The target is GDP-mannose pyrophosphatase from Reinekea.

Target sequence: MFKTLSRKTVYQNRWMKLHEDIIERPGGIEGLFGVVEKPDFSAIIAVDNGHIHLVEQYRYPIGQRSLELPMGGWPEQPDADPLALARGELQEETGYVAEHIEQIGYHHVDNGGGTMGCNVFFATGLTFSGRNPDPEEADLEPMTLPLTEFERRIKDGEILDACTIACYGLAKLKGLV

Starting minibinder sequence: RREERRRALRYFQQLLDEAERIMRDANPDEAREIYYGLIDLLYDYFEANGMDDPEDRRLQRRILRGFERLLADWYNQ

The predicted pose of the binder on its target:
């Protein structure tokens, strides 16, 4: 257990806060951590009749398009109910509303550098209800795949989003897909 | 390879046109099942014909976007 001796915010914008902590390890040894503070988000595994609903979007930091589960957060509402967030992101990005949706897990995204975690949801009983993506997501395109093709893309290294792979892997281990 | 891609495009354009006619009176469950059927057929077709190079994949994605537009248009009618 480390003791926080001091904390200083060194950069902040509307999406993230970077703080620098001076810490004390067992034995009195001091250290320094840079920590990116971001609210948790929700990711949704939406499956129907052997098909999975995904999104493809340009990810500026990696400079390429990425095929991923629908996911996101509301930065202006960091305390939003994770289930309400999951329903909202699913409908906004893919157009689907789920009759059955439940949280099946939670995982951390970047343990060494940040606080953000992912609430993992599994959704079934899907009805198409029209998309309503945020203006900042104008680039985002829905993509529906057979589960067999989705799994092939993971196996062959064509899907590189760790959160997508981890969420799906958890659902697979639980026998849900 | 170019001729195979042209044949695939013509085939799926015909399927899309037929699906559009059928979907005019479809309820949501029927529309979803037609949409999933088109997707399955697209991936089965490309696999069966060994169509997996980058140009084939670009065509596959183009056709899939056509299916996505079909579903969106159905919802907005």
């Amino acid at each position: 257990m480390f003791k926080t001796l001091s904390r200083k915010t060194v950069y902040q914008n509307r999406w993230m806060k970077l703080h620098e902590d001076i810490i004390e390890r067992p034995g009195g040894i001091e250290g320094l951590f840079g920590v990116v503070e971001k609210p948790d988000f929700s990711a949704i595994i939406a499956v129907d009749n052997g098909h999975i609903h995904l999104v493809e979007q340009y990810r500026y930091p990696i400079g390429q398009r990425s095929l991923e589960l629908p996911m996101g957060g509301w930065p202006e509402q960091p305390d939003a109910d994770p289930l309400a967030l999951a329903r909202g992101e699913l409908q906004e990005e893919t157009g689907y509303v789920a009759e059955h949706i439940e949280q099946i897990g939670y995982h951390h995204v970047d343990n060494g550098g940040g606080t953000m975690g992912c609430n993992v949801f599994f959704a079934t009983g899907l009805t198409f209800s029209g998309r309503n993506p945020d203006p900042e997501e104008a680039d985002l395109e829905p993509m529906t795949l057979p589960l067999t093709e989705f799994e092939r893309r993971i196996k062959d290294g064509e899907i590189l989003d760790a959160c997508t792979i981890a969420c799906y892997g958890l659902a697979k281990l639980k026998g849900l897909v | 390879r170019r001729e195979e891609r042209r044949r695939a495009l013509r085939y799926f354009q015909q399927l899309l046109d037929e699906a559009e006619r059928i979907m005019r009176d479809a309820n949501p469950d029927e529309a979803r099942e037609i949409y999933y059927g088109l997707i399955d057929l697209l991936y089965d077709y490309f696999e069966a014909n060994g169509m997996d190079d980058p140009e084939d994949r670009r065509l596959q994605r183009r056709i899939l976007r056509g299916f996505e537009r079909l579903l969106a248009d159905w919802y907005n009618q």

All structures and binding outcomes here are computed predictions, not measurements.

The first candidate puts phenylalanine in place of Glu33, which hydrogen-bonds to target Asn49, and glutamate in place of Ala72, which grazes target Phe128. It is a far poorer predicted binder than the start and has no reliable pose. Either added bulk near Asn49 or a charge beside Phe128 could be responsible.

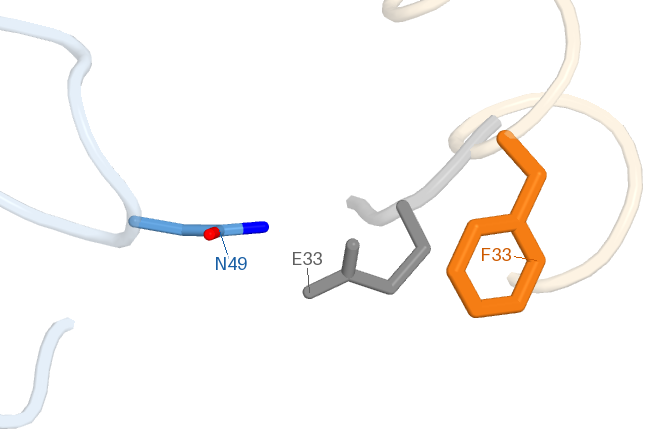
Phenylalanine in place of Glu33 near target Asn49, overlaid on the earlier pose, with the old side chain gray, the new orange and target residues blue. These views use one predicted model apiece and draw its polar contacts as dashes; a bond that most other predictions lack is treated as absent in the text.

Next come arginine in place of Glu33, phenylalanine in place of Tyr36 and arginine in place of Leu71. Tyr36 hydrogen-bonds to target Asp48 and His53 while lying against Asn49, His51 and Thr144; Leu71 rests on target Phe128. The predicted loss is large. With the binder's placement uncertain, the missing tyrosine hydroxyl and the new positive charges are all suspects.

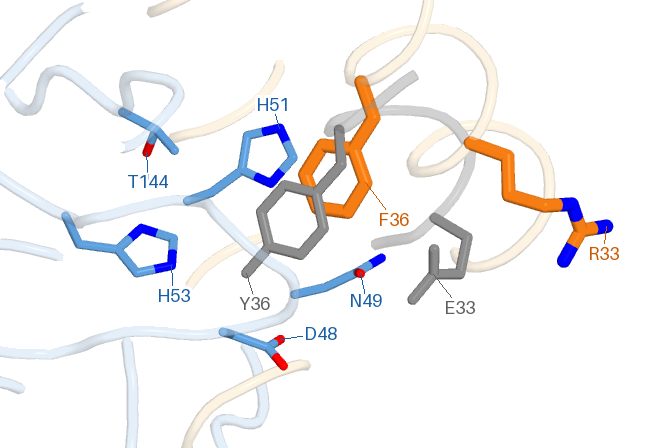
Phenylalanine in place of Tyr36 and arginine in place of Glu33, overlaid on the earlier pose near target Asp48, Asn49 and His53.

Binder Arg57 pairs with target Glu158, close to the like charges of Arg152 and Arg153, while binder Tyr75 covers target Phe128 through Gly130 and hydrogen-bonds to the Ser129 backbone. Methionine in place of Arg57, alanine in place of Leu71 and phenylalanine in place of Tyr75 are predicted to diminish binding sharply. Met57 and Ala71 make no lasting contact, and Phe75 reaches only Phe128, so the binder's third helix probably loses too much grip.

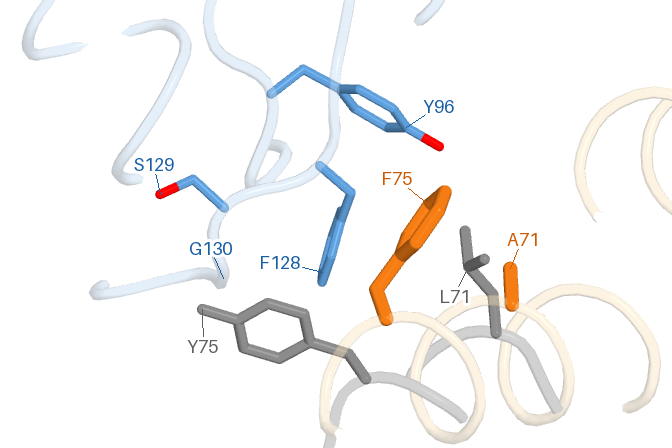
Phenylalanine in place of Tyr75 and alanine in place of Leu71, near target Phe128 and Ser129.

Threonine in place of Tyr36 accompanies leucine in place of Ile39, which sits against target Thr144 and Pro146. This candidate is predicted to bind much more weakly, and no dependable complex emerges. Threonine is probably too short to span the tyrosine's partners, though the leucine may contribute.

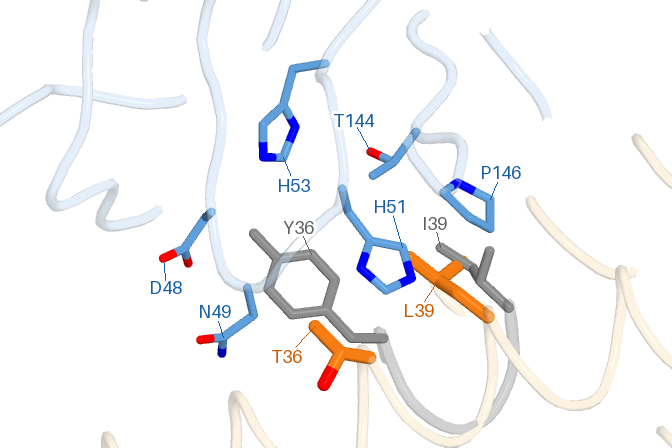
Threonine in place of Tyr36 and leucine in place of Ile39, near target His53, Thr144 and Pro146.

Another candidate has phenylalanine in place of Tyr35, glutamate in place of Gln60 and methionine in place of Tyr75. Tyr35 hydrogen-bonds to target Thr144, and Gln60 just brushes target Arg153. The result is a better predicted binder and becomes the running best, carrying all three edits forward. Phe35 still leans on Thr144, and Met75 on target Phe128 and Ser129. Glu60 forms a salt bridge with Arg153 despite the target's nearby Glu149, a plausible but unisolated source of the gain.

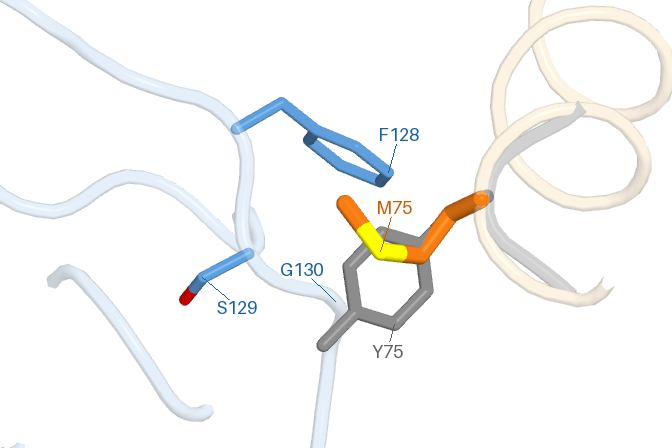
Methionine in place of Tyr75, near target Phe128, Ser129 and Gly130.

Leucine in place of Asp40, a hydrogen-bond partner of target His51, is combined with alanine in place of Glu60, the partner of target Arg153. A large predicted loss follows, with no settled pose. Neither new side chain can make those polar interactions, which may explain it.

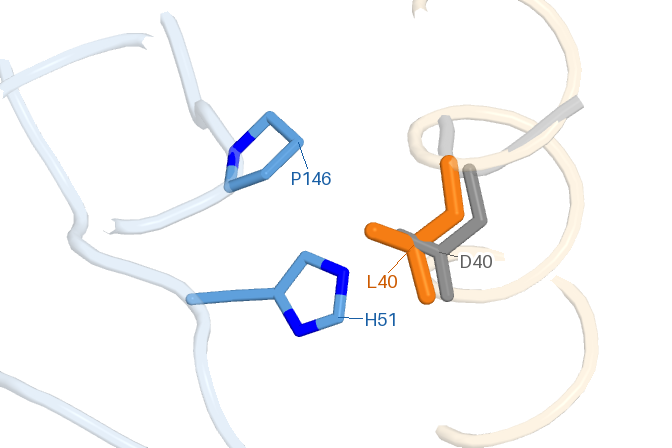
Leucine in place of Asp40, overlaid on the earlier pose near target His51 and Pro146.

Tyrosine in place of Glu33, methionine in place of Tyr36 and glutamine in place of Ile39 alter the helix facing target Asn49, His51 and Thr144. Predicted binding is far weaker. Gln39 adds hydrogen bonds to Thr144, but Met36 lacks those to target Asp48 and His53, and salt bridges to target Glu56 and Glu158 disappear. The new contacts apparently cannot compensate.

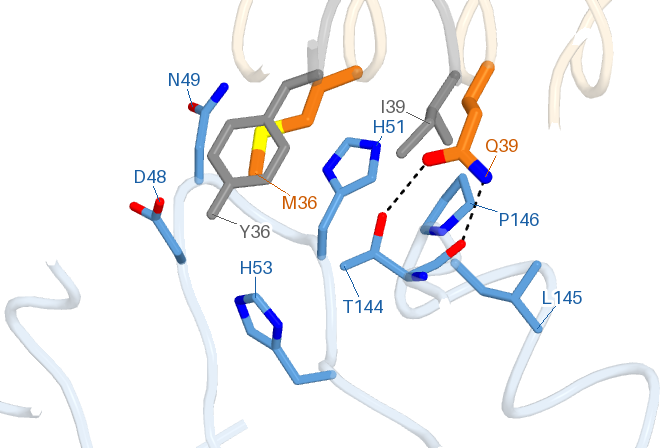
Methionine in place of Tyr36 and glutamine in place of Ile39, near target Asp48, His51 and Thr144.

Phenylalanine in place of Tyr36 returns, with histidine in place of Arg57 and phenylalanine in place of Leu71, at contacts with target His53, Glu158 and Phe128 respectively. This is a much poorer predicted binder. Phe71 additionally reaches target Tyr96, but Phe36 loses the tyrosine's hydrogen bonds and His57 hardly meets Glu158. Those polar losses likely outweigh the extra packing.

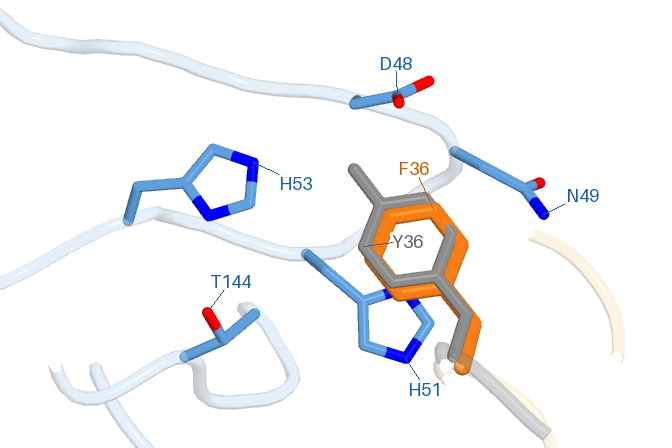
Phenylalanine in place of Tyr36, near target Asp48, His51 and His53.

Binder Tyr43 lies across target Leu145, Pro146 and Glu149. Glycine in place of Tyr43 joins two edits beside target Phe128: tyrosine in place of Leu71 and leucine in place of Ala72. They are predicted to diminish binding greatly, leaving the pose unresolved. Glycine removes a broad packing surface and may also loosen the helix.

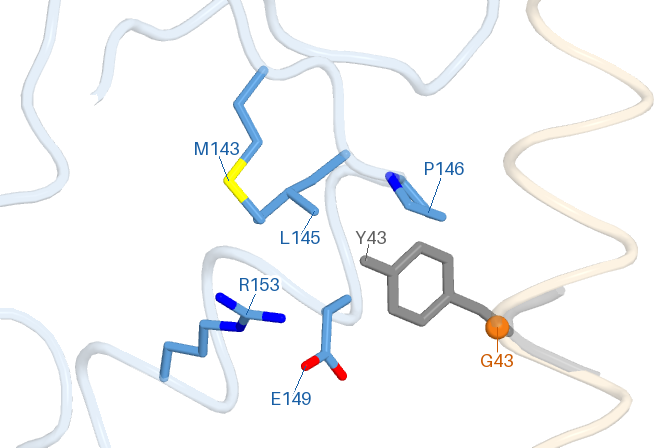
Glycine in place of Tyr43, overlaid on the earlier pose near target Leu145, Pro146 and Glu149.

Proline in place of Phe35, lysine in place of Glu60 and lysine in place of Glu68 change residues touching target Thr144, Arg153 and Pro142 respectively. The predicted loss is severe, and the binder cannot be placed reliably. Proline may distort its helix, and Lys60 may repel Arg153.

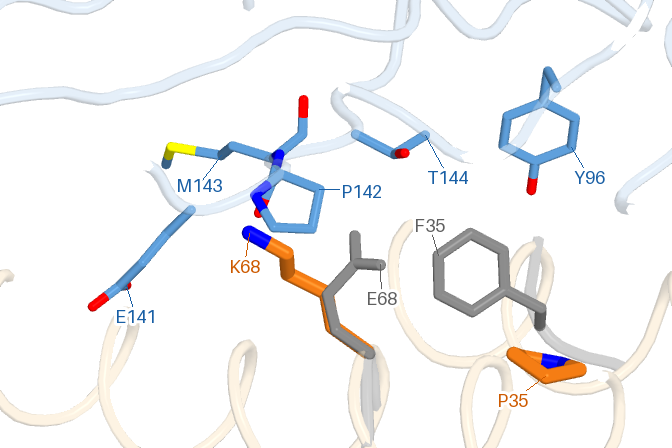
Lysine in place of Glu68 and proline in place of Phe35, overlaid on the earlier pose near target Pro142 and Thr144.

Now consider lysine in place of Arg57, the partner of target Glu158, with methionine in place of Leu64, which contacts target Met143. Predicted binding is about unchanged, and the running best stays. Lys57 preserves the salt bridge, suggesting that either positive side chain serves. Met64 only skims target Thr144, so the leucine's packing seems dispensable.

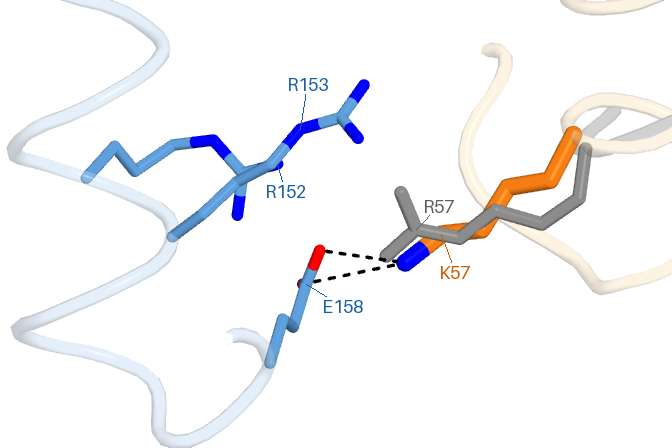
Lysine in place of Arg57, near target Arg152, Arg153 and Glu158.

Glutamine in place of Arg32, which forms a salt bridge with target Asp48, comes with alanine in place of Gly66, off the interface, and phenylalanine in place of Leu71, on target Phe128. Predicted binding holds level, and the edits are not kept. Gln32 hydrogen-bonds to Asp48 and Phe71 stays on Phe128, apparently an even trade.

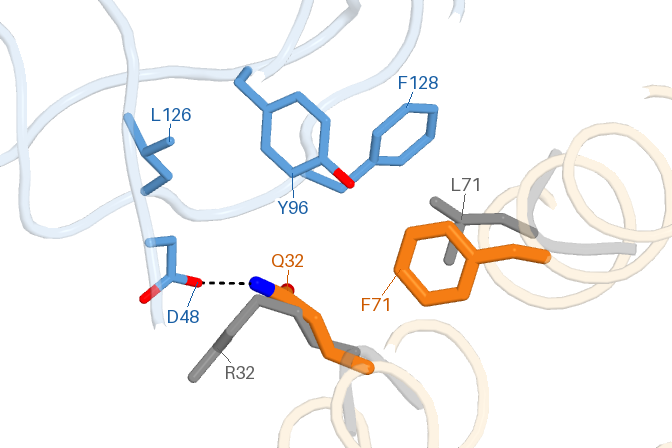
Glutamine in place of Arg32 and phenylalanine in place of Leu71, near target Asp48 and Phe128.

Glutamine in place of Arg32 is then paired with alanine in place of Glu33, changing partners of target Asp48 and Asn49. The pair is predicted to boost binding, and both edits enter the running best. Gln32 now packs against and hydrogen-bonds to target Tyr96, Ala33 has no stable contact, and binder Arg61 gains a hydrogen bond to the target's Pro142 backbone. The Glu33 hydrogen bond is evidently expendable. Removing a negative charge near Asp48 may help, though neither edit is tested alone.

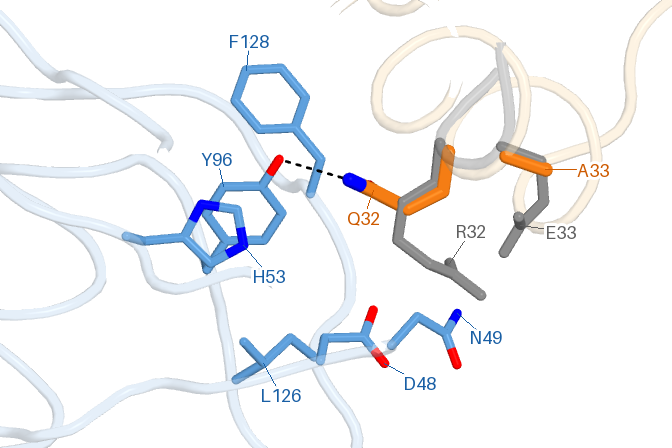
Glutamine in place of Arg32 and alanine in place of Glu33, near target Asp48, Asn49 and Tyr96.

Isoleucine in place of Leu16 and glutamate in place of Asp44, both without regular target contact, accompany alanine in place of Leu64, on target Met143. There is no clear predicted gain or loss, so the running best stands. None of the new residues engages the target, again suggesting that position 64 contributes little. Binder Gln32 shifts from target Tyr96 to Asp48 and the backbone of Leu126 and Phe128.

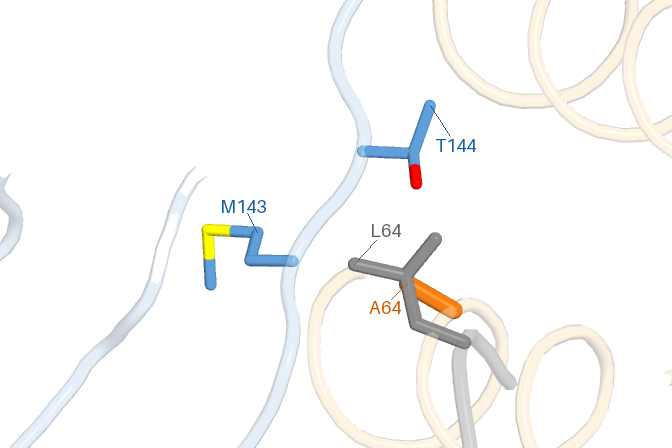
Alanine in place of Leu64, near target Met143 and Thr144.

Methionine in place of Tyr43, proline in place of Glu68 and threonine in place of Leu71 affect packing against target Pro146, Pro142 and Phe128 respectively. The candidate is predicted to bind far more weakly. It yields no trustworthy pose to inspect, but a helix-breaking proline and smaller packing surfaces are plausible causes.

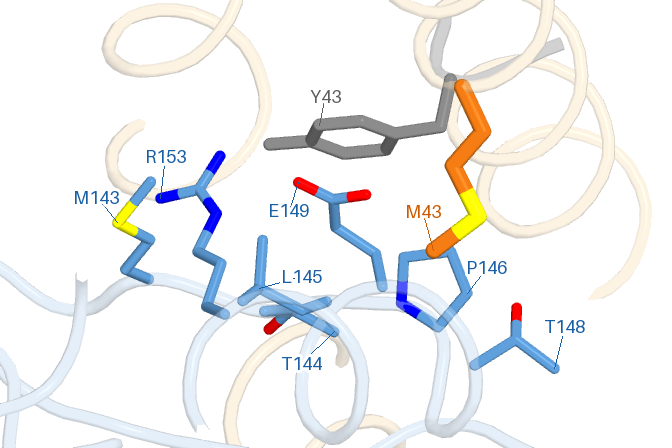
Methionine in place of Tyr43, overlaid on the earlier pose near target Leu145, Pro146 and Glu149.

Binder Arg61 bridges target Glu56 and Glu141. Lysine in place of Arg61, together with phenylalanine in place of Tyr36, gives a poorer predicted binder. Phe36 retains the ring's packing without its hydrogen bonds, while Lys61 keeps only the bridge to Glu56 and sits near a like charge. Either loss of polar contacts could account for the decline.

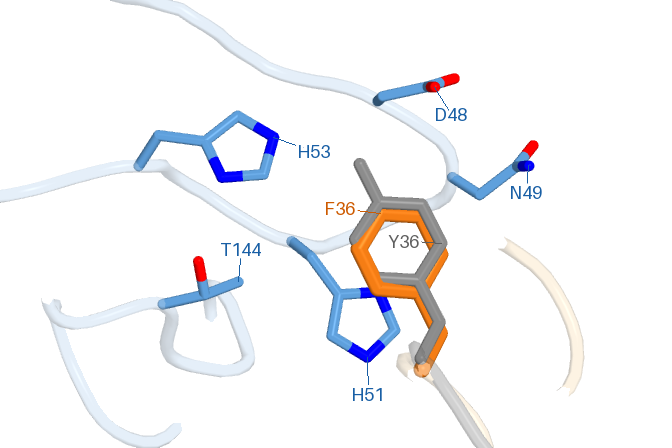
Phenylalanine in place of Tyr36, near target Asp48, His53 and Thr144.

Threonine in place of Ile39, which nestles among target His51, Thr144, Leu145 and Pro146, is tried with methionine in place of Arg61. The outcome is a large predicted loss. Thr39 scarcely reaches the target, and Met61 touches target Glu56 and Met143 without any charge pairing. Both changes may be costly.

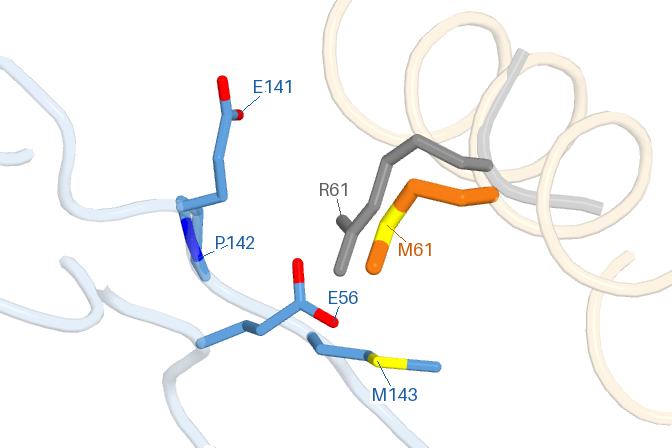
Methionine in place of Arg61, near target Glu56, Glu141 and Met143.

The overall best carries Gln32, Ala33, Phe35, Glu60 and Met75. It is predicted to bind far more tightly than the start, with a confidently modelled interface.

Final sequence: RREERRRALRYFQQLLDEAERIMRDANPDEAQAIFYGLIDLLYDYFEANGMDDPEDRRLERRILRGFERLLADWMNQ

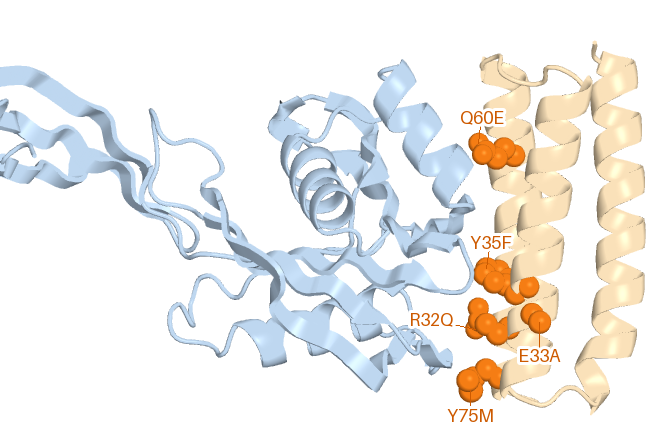
The final complex, with the target pale blue, the binder pale orange and side chains that differ from the start as orange spheres.

The predictions favor a binder whose second and third helices combine packing with well-placed polar groups, although the grouped edits make each position's role an inference. On the second helix, they favor tyrosine at 36, bonding to target Asp48 and His53; every candidate replacing it is a predicted loss. Phe35, Ile39 and Tyr43 supply hydrophobic bulk along target Thr144 to Pro146, and Asp40 bonds to target His51. Glutamine at 32 with a small alanine at 33 is preferred to the original charged pair.

On the third helix, the predictions favor complementary charges: arginine or lysine at 57 for target Glu158, glutamate at 60 for target Arg153, and arginine at 61 for target Glu56 and Glu141, the latter also met by binder Arg65. Target Phe128 suits sizeable hydrophobic neighbors, leucine or phenylalanine at 71 and methionine at 75, while position 64 is tolerant. The predictions argue against proline or glycine at helical contact positions, small or polar residues at 39 and 71, bulky residues at 33, and removing the charges at 57, 60 and 61.